Client: The target is the bacterial cytochrome C biogenesis protein CcdA: MTEVYQVTITVPDEAAGGVLADELVGKRLAACVQLLGPIRSVYRWEGKIEDNPEWMCIAKTTAGRFPALLEAVRKLHPYRVPEVLAMPASDGNPDYLKWVADCVKEE

The starting nanobody, numbered sequentially along the chain: QVQLVESGGGLVQAGDSLRLSCAASGRTSYTRAMGWFRQAPGKERERVASIYLRAGITDYADSVKGRFTISRDNAKRTLYLQMNTLKPEDTAVYYCAATENPSGYYWGQGTQVTVSS

Here is the predicted structure of the unmutated complex.
């Protein structure tokens, strides 16, 4: 296990993903954010099955910075209950892992 | 759920200003973001401006930066789009949008803006 987290965050469109990406990278909460989409989301909400296009942000950060990343996402995100899921990277390119850690250091 | 009604569209000449309004009603407590989108005939709907209500952040498409301003009057539950220095390329149906978790956007009926040269 490394200290690097890959975090998935679902957003309603590419523009919302871009705003989130700028905020997370700008505040050194993520080393990078990749935007992937459109995706098809199927889910139950308030008794109905919804079927909508969405976009996914994939952020790289560290276990130590994830609590601050989560708080920033909860404040900014257009959804009241946004998907924000962290998965630890079990292994990776050592140079890349170091770069992620260096990017998210507080100044 | 939230309900949205746009107004303020019309026919104007290039260089003019126009202010769009969007009255929000119904359940607004779940909305975390609002925005303006536009769609020209034969084109896909595109985002023009967004406001992220809890963070107080605004964001604009490159094509309108410096000319358009999004704002909200929380007391009146009204979203505005001030459009200055209008161009023929801004001609479109403009839609107000609001998020309601986690379903993407709810939309108004749209208001036509036509900018003649």
């Amino acid at each position: 296990m490394t200290e690097v987290y890959q975090v998935t965050i679902t957003v309603p469109d590419e523009a919302a993903g871009g705003v989130l990406a700028d905020e997370l990278v700008g505040k050194r909460l993520a080393a990078c954010v990749q935007l992937l989409g459109p995706i098809r989301s199927v889910y139950r909400w308030e008794g109905k099955i919804e079927d909508n296009p969405e976009w996914m942000c994939i952020a790289k950060t560290t276990a130590g910075r994830f609590p601050a990343l989560l708080e920033a996402v909860r404040k900014l995100h257009p959804y009241r209950v946004p998907e924000v899921l962290a998965m630890p990277a079990s292994d990776g390119n050592p140079d890349y892992l170091k770069w992620v850690a260096d990017c998210v250091k507080e100044e | 759920q939230v309900q949205l009604v746009e107004s303020g569209g019309g026919l104007v000449q290039a260089g003019d200003s126009l202010r769009l309004s969007c009255a929000a009603s119904g359940r607004t407590s779940y909305t975390r973001a609002m925005g303006w989108f536009r769609q020209a005939p034969g084109k896909e709907r595109e985002r023009v401006a967004s406001i992220y209500l809890r963070a107080g952040i605004t964001d604009y498409a490159d094509s309108v930066k410096g000319r358009f301003t999004i704002s909200r009057d929380n007391a009146k539950r009204t979203l505005y789009l001030q459009m200055n220095t209008l161009k023929p390329e801004d001609t479109a149906v403009y839609y107000c949008a609001a998020t309601e978790n986690p379903s993407g956007y709810y939309w108004g009926q749209g208001t036509q803006v036509t900018v003649s040269s």

Consultant: None of these binders has been made or tested, so all structures and binding effects are predictions.

Client: Tell me plainly whether Y30S/R32G/N101D is predicted to help or harm binding.

Consultant: It helps, and becomes the template. In CDR1, Tyr30 and Arg32 give up their packing against the target's Arg80, and Gly32 only grazes Pro78. In CDR3, Asp101 rests on the target's Trp45 without Asn101's hydrogen bonds, while neighbouring Glu100 gains a backbone bond to Arg80. Removing Arg32's positive charge from beside Arg80 may relieve repulsion, but no single substitution can be credited.

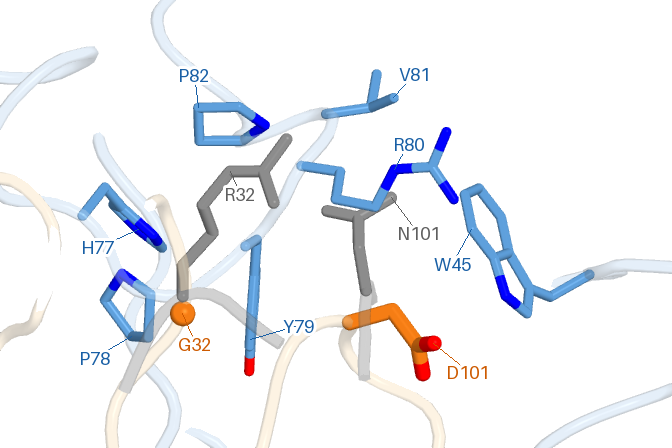
N101D and R32G near the target's Trp45, Pro78 and Arg80, with old side chains gray, new ones orange and target residues blue. Only one of the repeated predictions is pictured each time, with dashes for its possible hydrogen bonds; the description keeps to bonds found in a majority of the models.

Client: How is the computed favourability of binding affected by E100W?

Consultant: It falls sharply, so the template stays. Trp100 keeps the backbone bond to the target's Arg80. The binder's Tyr52 loses the target's Pro78 and its Tyr105 gains packing on Asp13, shifts that hardly explain so large a fall.

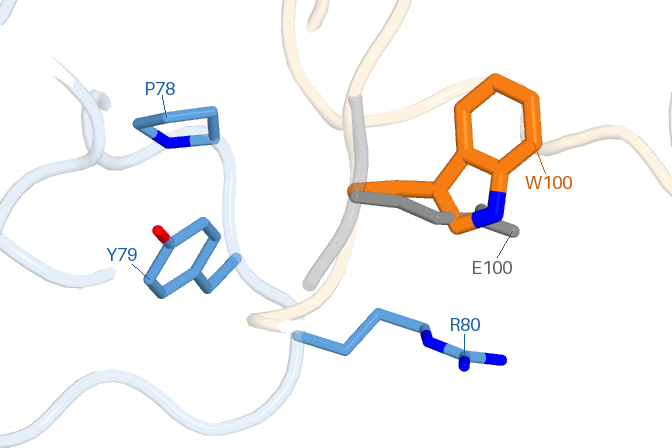
E100W beside the target's Pro78, Tyr79 and Arg80.

Client: Judge the T31I variant: does predicted binding drop?

Consultant: No, it climbs, and Ile31 is carried forward. Neither threonine nor isoleucine at this CDR1 position holds a steady contact with the target. The more hydrophobic side chain might settle the loop, but that is conjecture.

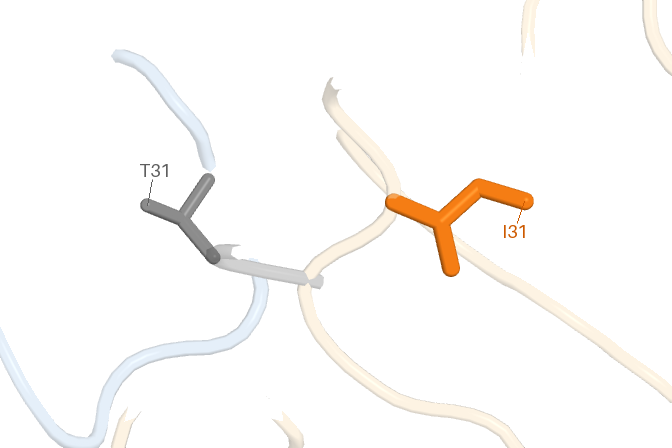
T31I, with the old binder laid onto the new pose and no target residue close enough to draw.

Client: True or false: compared with the template, T99V/D101N changes predicted binding very little.

Consultant: True, and the template is unchanged. Val99 adds the target's Tyr79 to threonine's contact with Pro78, while Asn101 stays against Trp45 but lacks the hydrogen bond Asp101 makes there in the template. A small gain and a small loss may cancel.

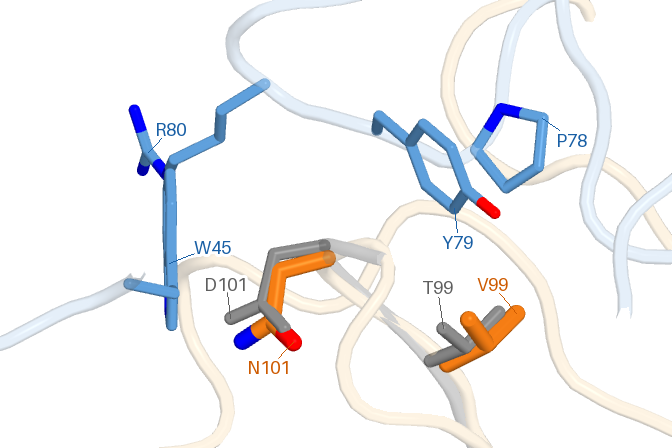
D101N and T99V with the target's Trp45, Pro78 and Tyr79.

Client: Is S30P/Y52W/T99N expected to help or harm?

Consultant: It harms badly and is set aside, with no reliable placement on the target. In the template, Ser30 touches the target's Arg80, Thr99 touches Pro78, and Tyr52 in CDR2 lies across Ala16, Val19, Leu76 and Pro78. Tryptophan could overcrowd that hydrophobic patch, though a stiffening proline or polar asparagine could also be responsible.

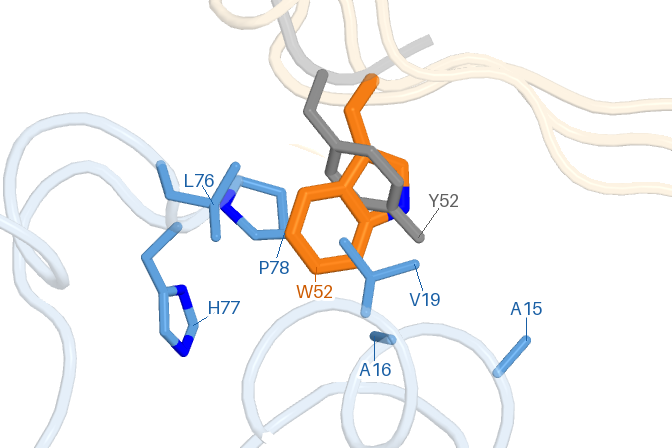
Y52W near the target's Ala16, Val19, Leu76 and Pro78.

Client: What does R54E/I57L do to the modelled favourability of binding?

Consultant: It goes down steeply, leaving no trustworthy complex, so we keep the template. There, Arg54 in CDR2 hydrogen-bonds to the target's backbone at Arg74, His77 and Tyr79, and Ile57 leans on Leu76. Glutamate cannot donate bonds to backbone carbonyls, which makes it the likelier culprit, although leucine's effect is not separated.

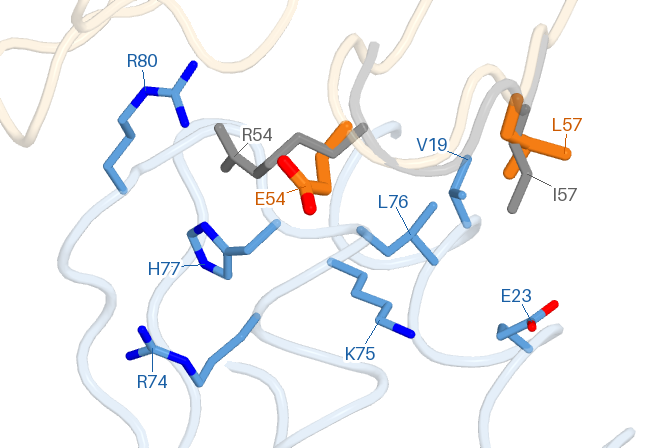
R54E and I57L by the target's Arg74, Lys75, Leu76 and His77.

Client: Does predicted binding drop with S30K/R54K/P102I?

Consultant: Yes, and the candidate is discarded. Lys30 touches the target's Arg80 as serine does, but Lys54 keeps only the Arg74 bond from arginine's network. Ile102 packs against Tyr43 and Trp45, losing proline's backbone bonds to Tyr43 and Asn52 and its contact with Tyr79. New hydrogen bonds elsewhere in CDR3 apparently fail to compensate.

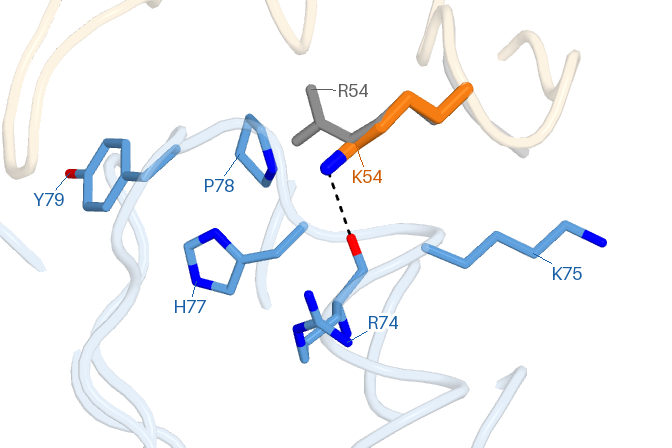
R54K near the target's Arg74, Lys75, His77 and Tyr79.

Client: True or false: on the current template, E100W barely changes predicted binding.

Consultant: False; binding improves, and Trp100 joins the template. Like glutamate, it bonds backbone to backbone with the target's Arg80, so contacts do not explain the gain. The only sequence difference from the earlier attempt is the binder's Ile31, suggesting that this substitution's effect depends on its background.

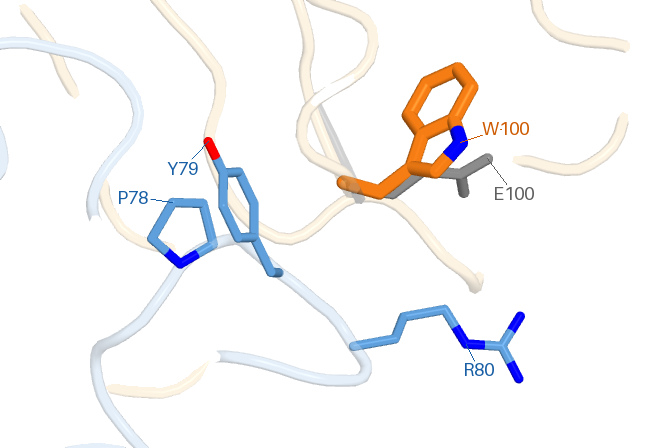
E100W alongside the target's Pro78, Tyr79 and Arg80.

Client: Plainly, should Y52L/W100F/P102Y help or harm in the predictions?

Consultant: It harms severely, giving no credible docking, and the template stands. Leucine may cover the target's Val19 and Leu76 patch less fully than Tyr52, and Tyr102 removes proline's constraint beside the target's Tyr43. Phe100 could in principle keep the backbone bond to Arg80, but the blame cannot be apportioned.

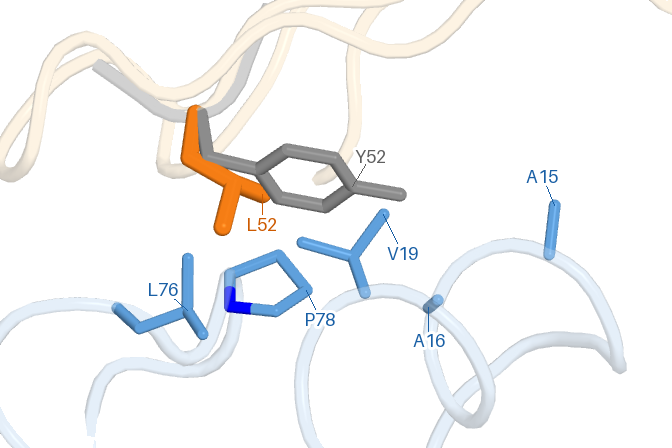
Y52L, with the variant laid onto the earlier design's pose, near the target's Ala16, Val19, Leu76 and Pro78.

Client: How does computed binding respond to A55S?

Consultant: It weakens, so Ala55 stays. This CDR2 alanine nestles against the target's Lys75 and Leu76, whereas serine keeps only Leu76. A hydroxyl is probably a poor match for a spot lined by leucine and lysine's hydrocarbon stem.

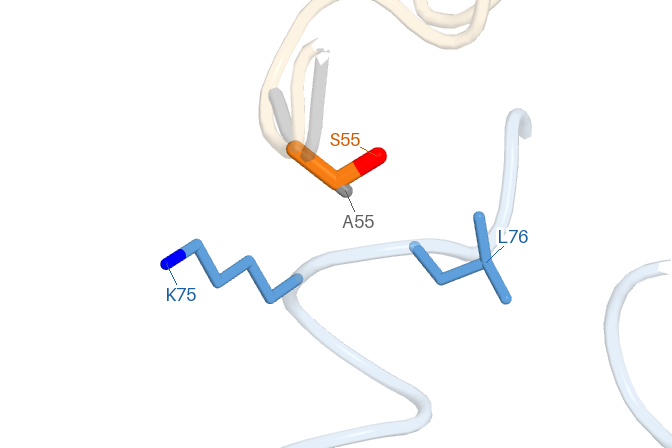
A55S against the target's Lys75 and Leu76.

Client: Judge G56D: is binding expected to drop?

Consultant: No, it holds steady, and the template keeps Gly56. Neither residue has a lasting contact with the target, so the added charge presumably sits in solvent, even though both its CDR2 neighbours touch the target's Leu76.

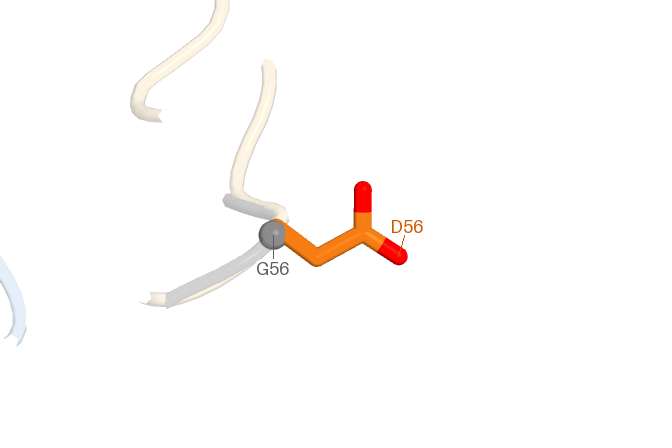
G56D, with no target residue near enough to draw.

Client: True or false: S103P leaves predicted binding much as it is.

Consultant: False; it deteriorates, and Ser103 stays. Serine's backbone hydrogen-bonds to the target's Tyr43, while proline, which has no amide hydrogen, packs on Glu50 instead. The binder's Asp101 gains a salt bridge to Arg80 but loses its bond to Trp45, and Pro102 loses its bond to Asn52. The original CDR3 bonding pattern seems worth more.

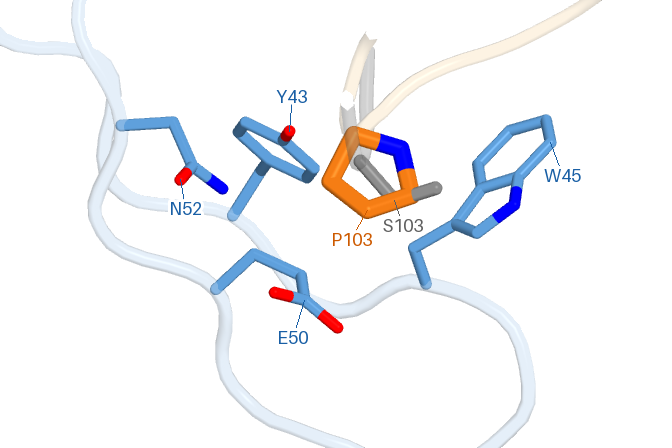
S103P among the target's Tyr43, Trp45, Glu50 and Asn52.

Client: Tell me whether G32H is predicted to help or harm.

Consultant: It harms greatly, with no dependable binding position, so Gly32 remains. Glycine only brushes the target's Pro78. A ring may crowd that spot, or the loop may now need glycine's flexibility. The starting design does dock with arginine here, so size alone is an incomplete explanation.

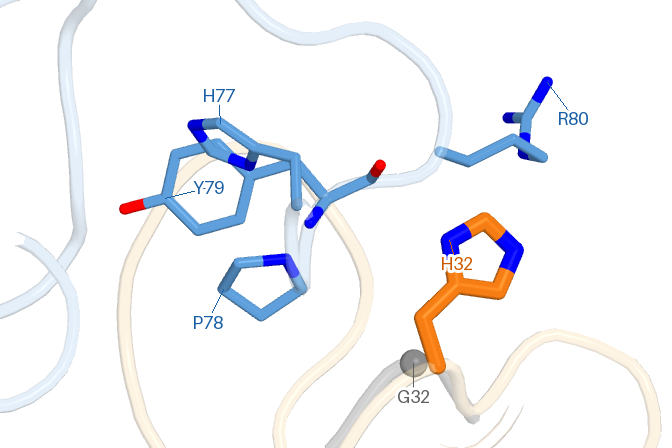
G32H near the target's Pro78, Tyr79 and Arg80.

Client: How is the modelled favourability of binding affected by G32D/P102V/Y105F?

Consultant: It plunges, no convincing complex forms, and the template is retained. Phe105 lacks the hydroxyl Tyr105 offers the target's Asp13, Val102 replaces the proline lying against Tyr43 and Tyr79, and Asp32 brings charge close to Pro78. Any of them could contribute.

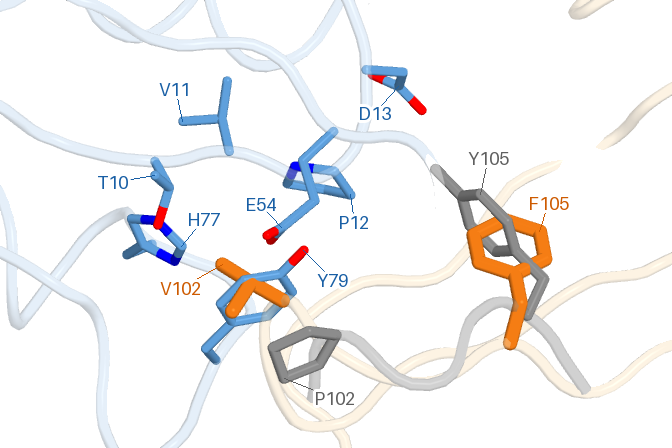
P102V and Y105F, with the variant laid onto the earlier design's pose, near the target's Pro12, Asp13 and Tyr79.

Client: Judge S30R/T99I: does computed binding fall?

Consultant: No, it rises, and both substitutions enter the template. Ser30 scarcely reaches the target's Arg80, whereas Arg30 forms a salt bridge with Glu46, despite lying near Arg80's like charge. Ile99 trades threonine's contact with Pro78 for hydrophobic packing on Pro12 and Tyr79. Both look useful, though their shares are unknown.

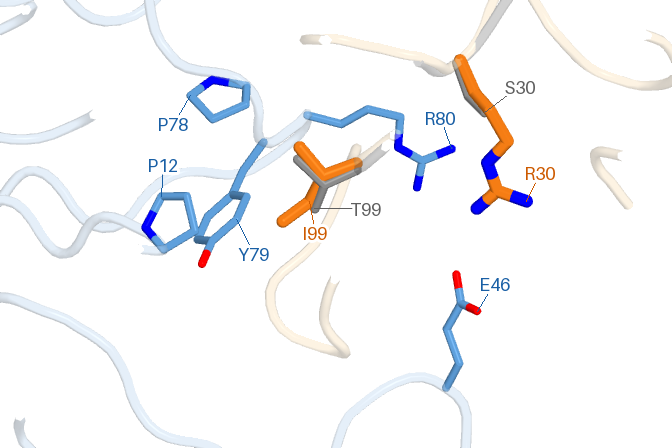
T99I and S30R with the target's Pro12, Glu46, Tyr79 and Arg80.

Client: True or false: D59L makes little difference to predicted binding.

Consultant: False; it deteriorates drastically, with no reliable pose, and Asp59 is kept. This CDR2 aspartate sits against the target's Val19, so leucine might seem a natural partner. That contact does not explain the result; perhaps the aspartate supports the binder's own structure.

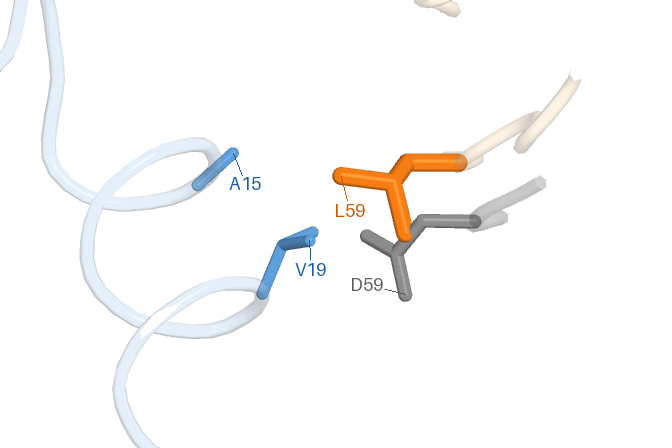
D59L beside the target's Ala15 and Val19.

Client: Is W100E/P102G expected to help or harm?

Consultant: It harms, and is not adopted. Glu100 loses the backbone bond to the target's Arg80, and Gly102 merely skims Tyr43 and its surroundings, without proline's packing or bonds. A few contacts appear elsewhere. Since glutamate makes the Arg80 bond in earlier templates, I suspect glycine loosens CDR3, although it is not isolated here.

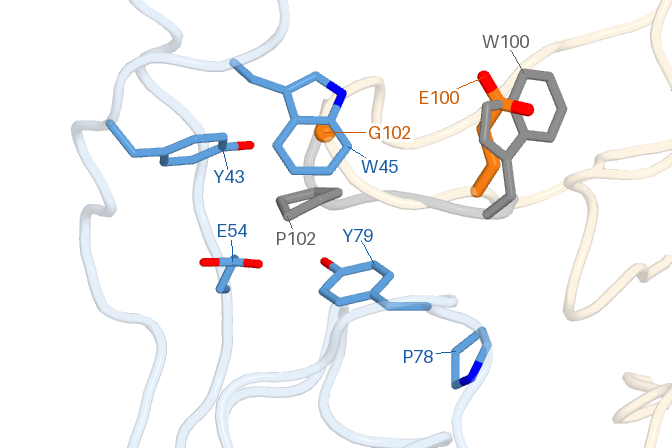
P102G and W100E near the target's Tyr43, Trp45, Pro78 and Tyr79.

Client: Which design comes out best overall?

Consultant: The one carrying Y30R/T31I/R32G/T99I/E100W/N101D, predicted to bind far better than the start, with a confidently modelled interface: QVQLVESGGGLVQAGDSLRLSCAASGRTSRIGAMGWFRQAPGKERERVASIYLRAGITDYADSVKGRFTISRDNAKRTLYLQMNTLKPEDTAVYYCAAIWDPSGYYWGQGTQVTVSS

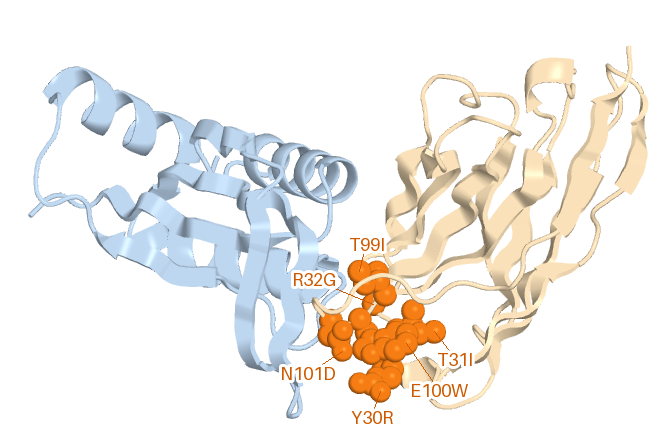
The final complex, target pale blue and binder pale orange, with side chains that differ from the start as orange spheres.

Client: What does this target want from a binder?

Consultant: The predictions favour covering its Val19, Leu76 and Pro78 patch with CDR2: aromatic Tyr52, small nonpolar Ala55 and hydrophobic Ile57, with Asp59 retained and Arg54 donating hydrogen bonds to the target's backbone at Arg74 and His77.

In CDR3, they favour hydrophobic Ile99 against the target's Pro12 and Tyr79, Trp100 bonding through its backbone to Arg80, Asp101 at Trp45, rigid Pro102 at Tyr43, and Tyr105's hydroxyl at Asp13. In CDR1, they favour positive Arg30 reaching the target's Glu46, then Ile31, on which Trp100's benefit appears to depend, and Gly32.

On the binder, they argue against histidine at 32, serine at 55, leucine at 59 and proline at 103. Replacing Tyr52, Arg54 or Pro102 also looks risky, though that evidence comes only from combined substitutions.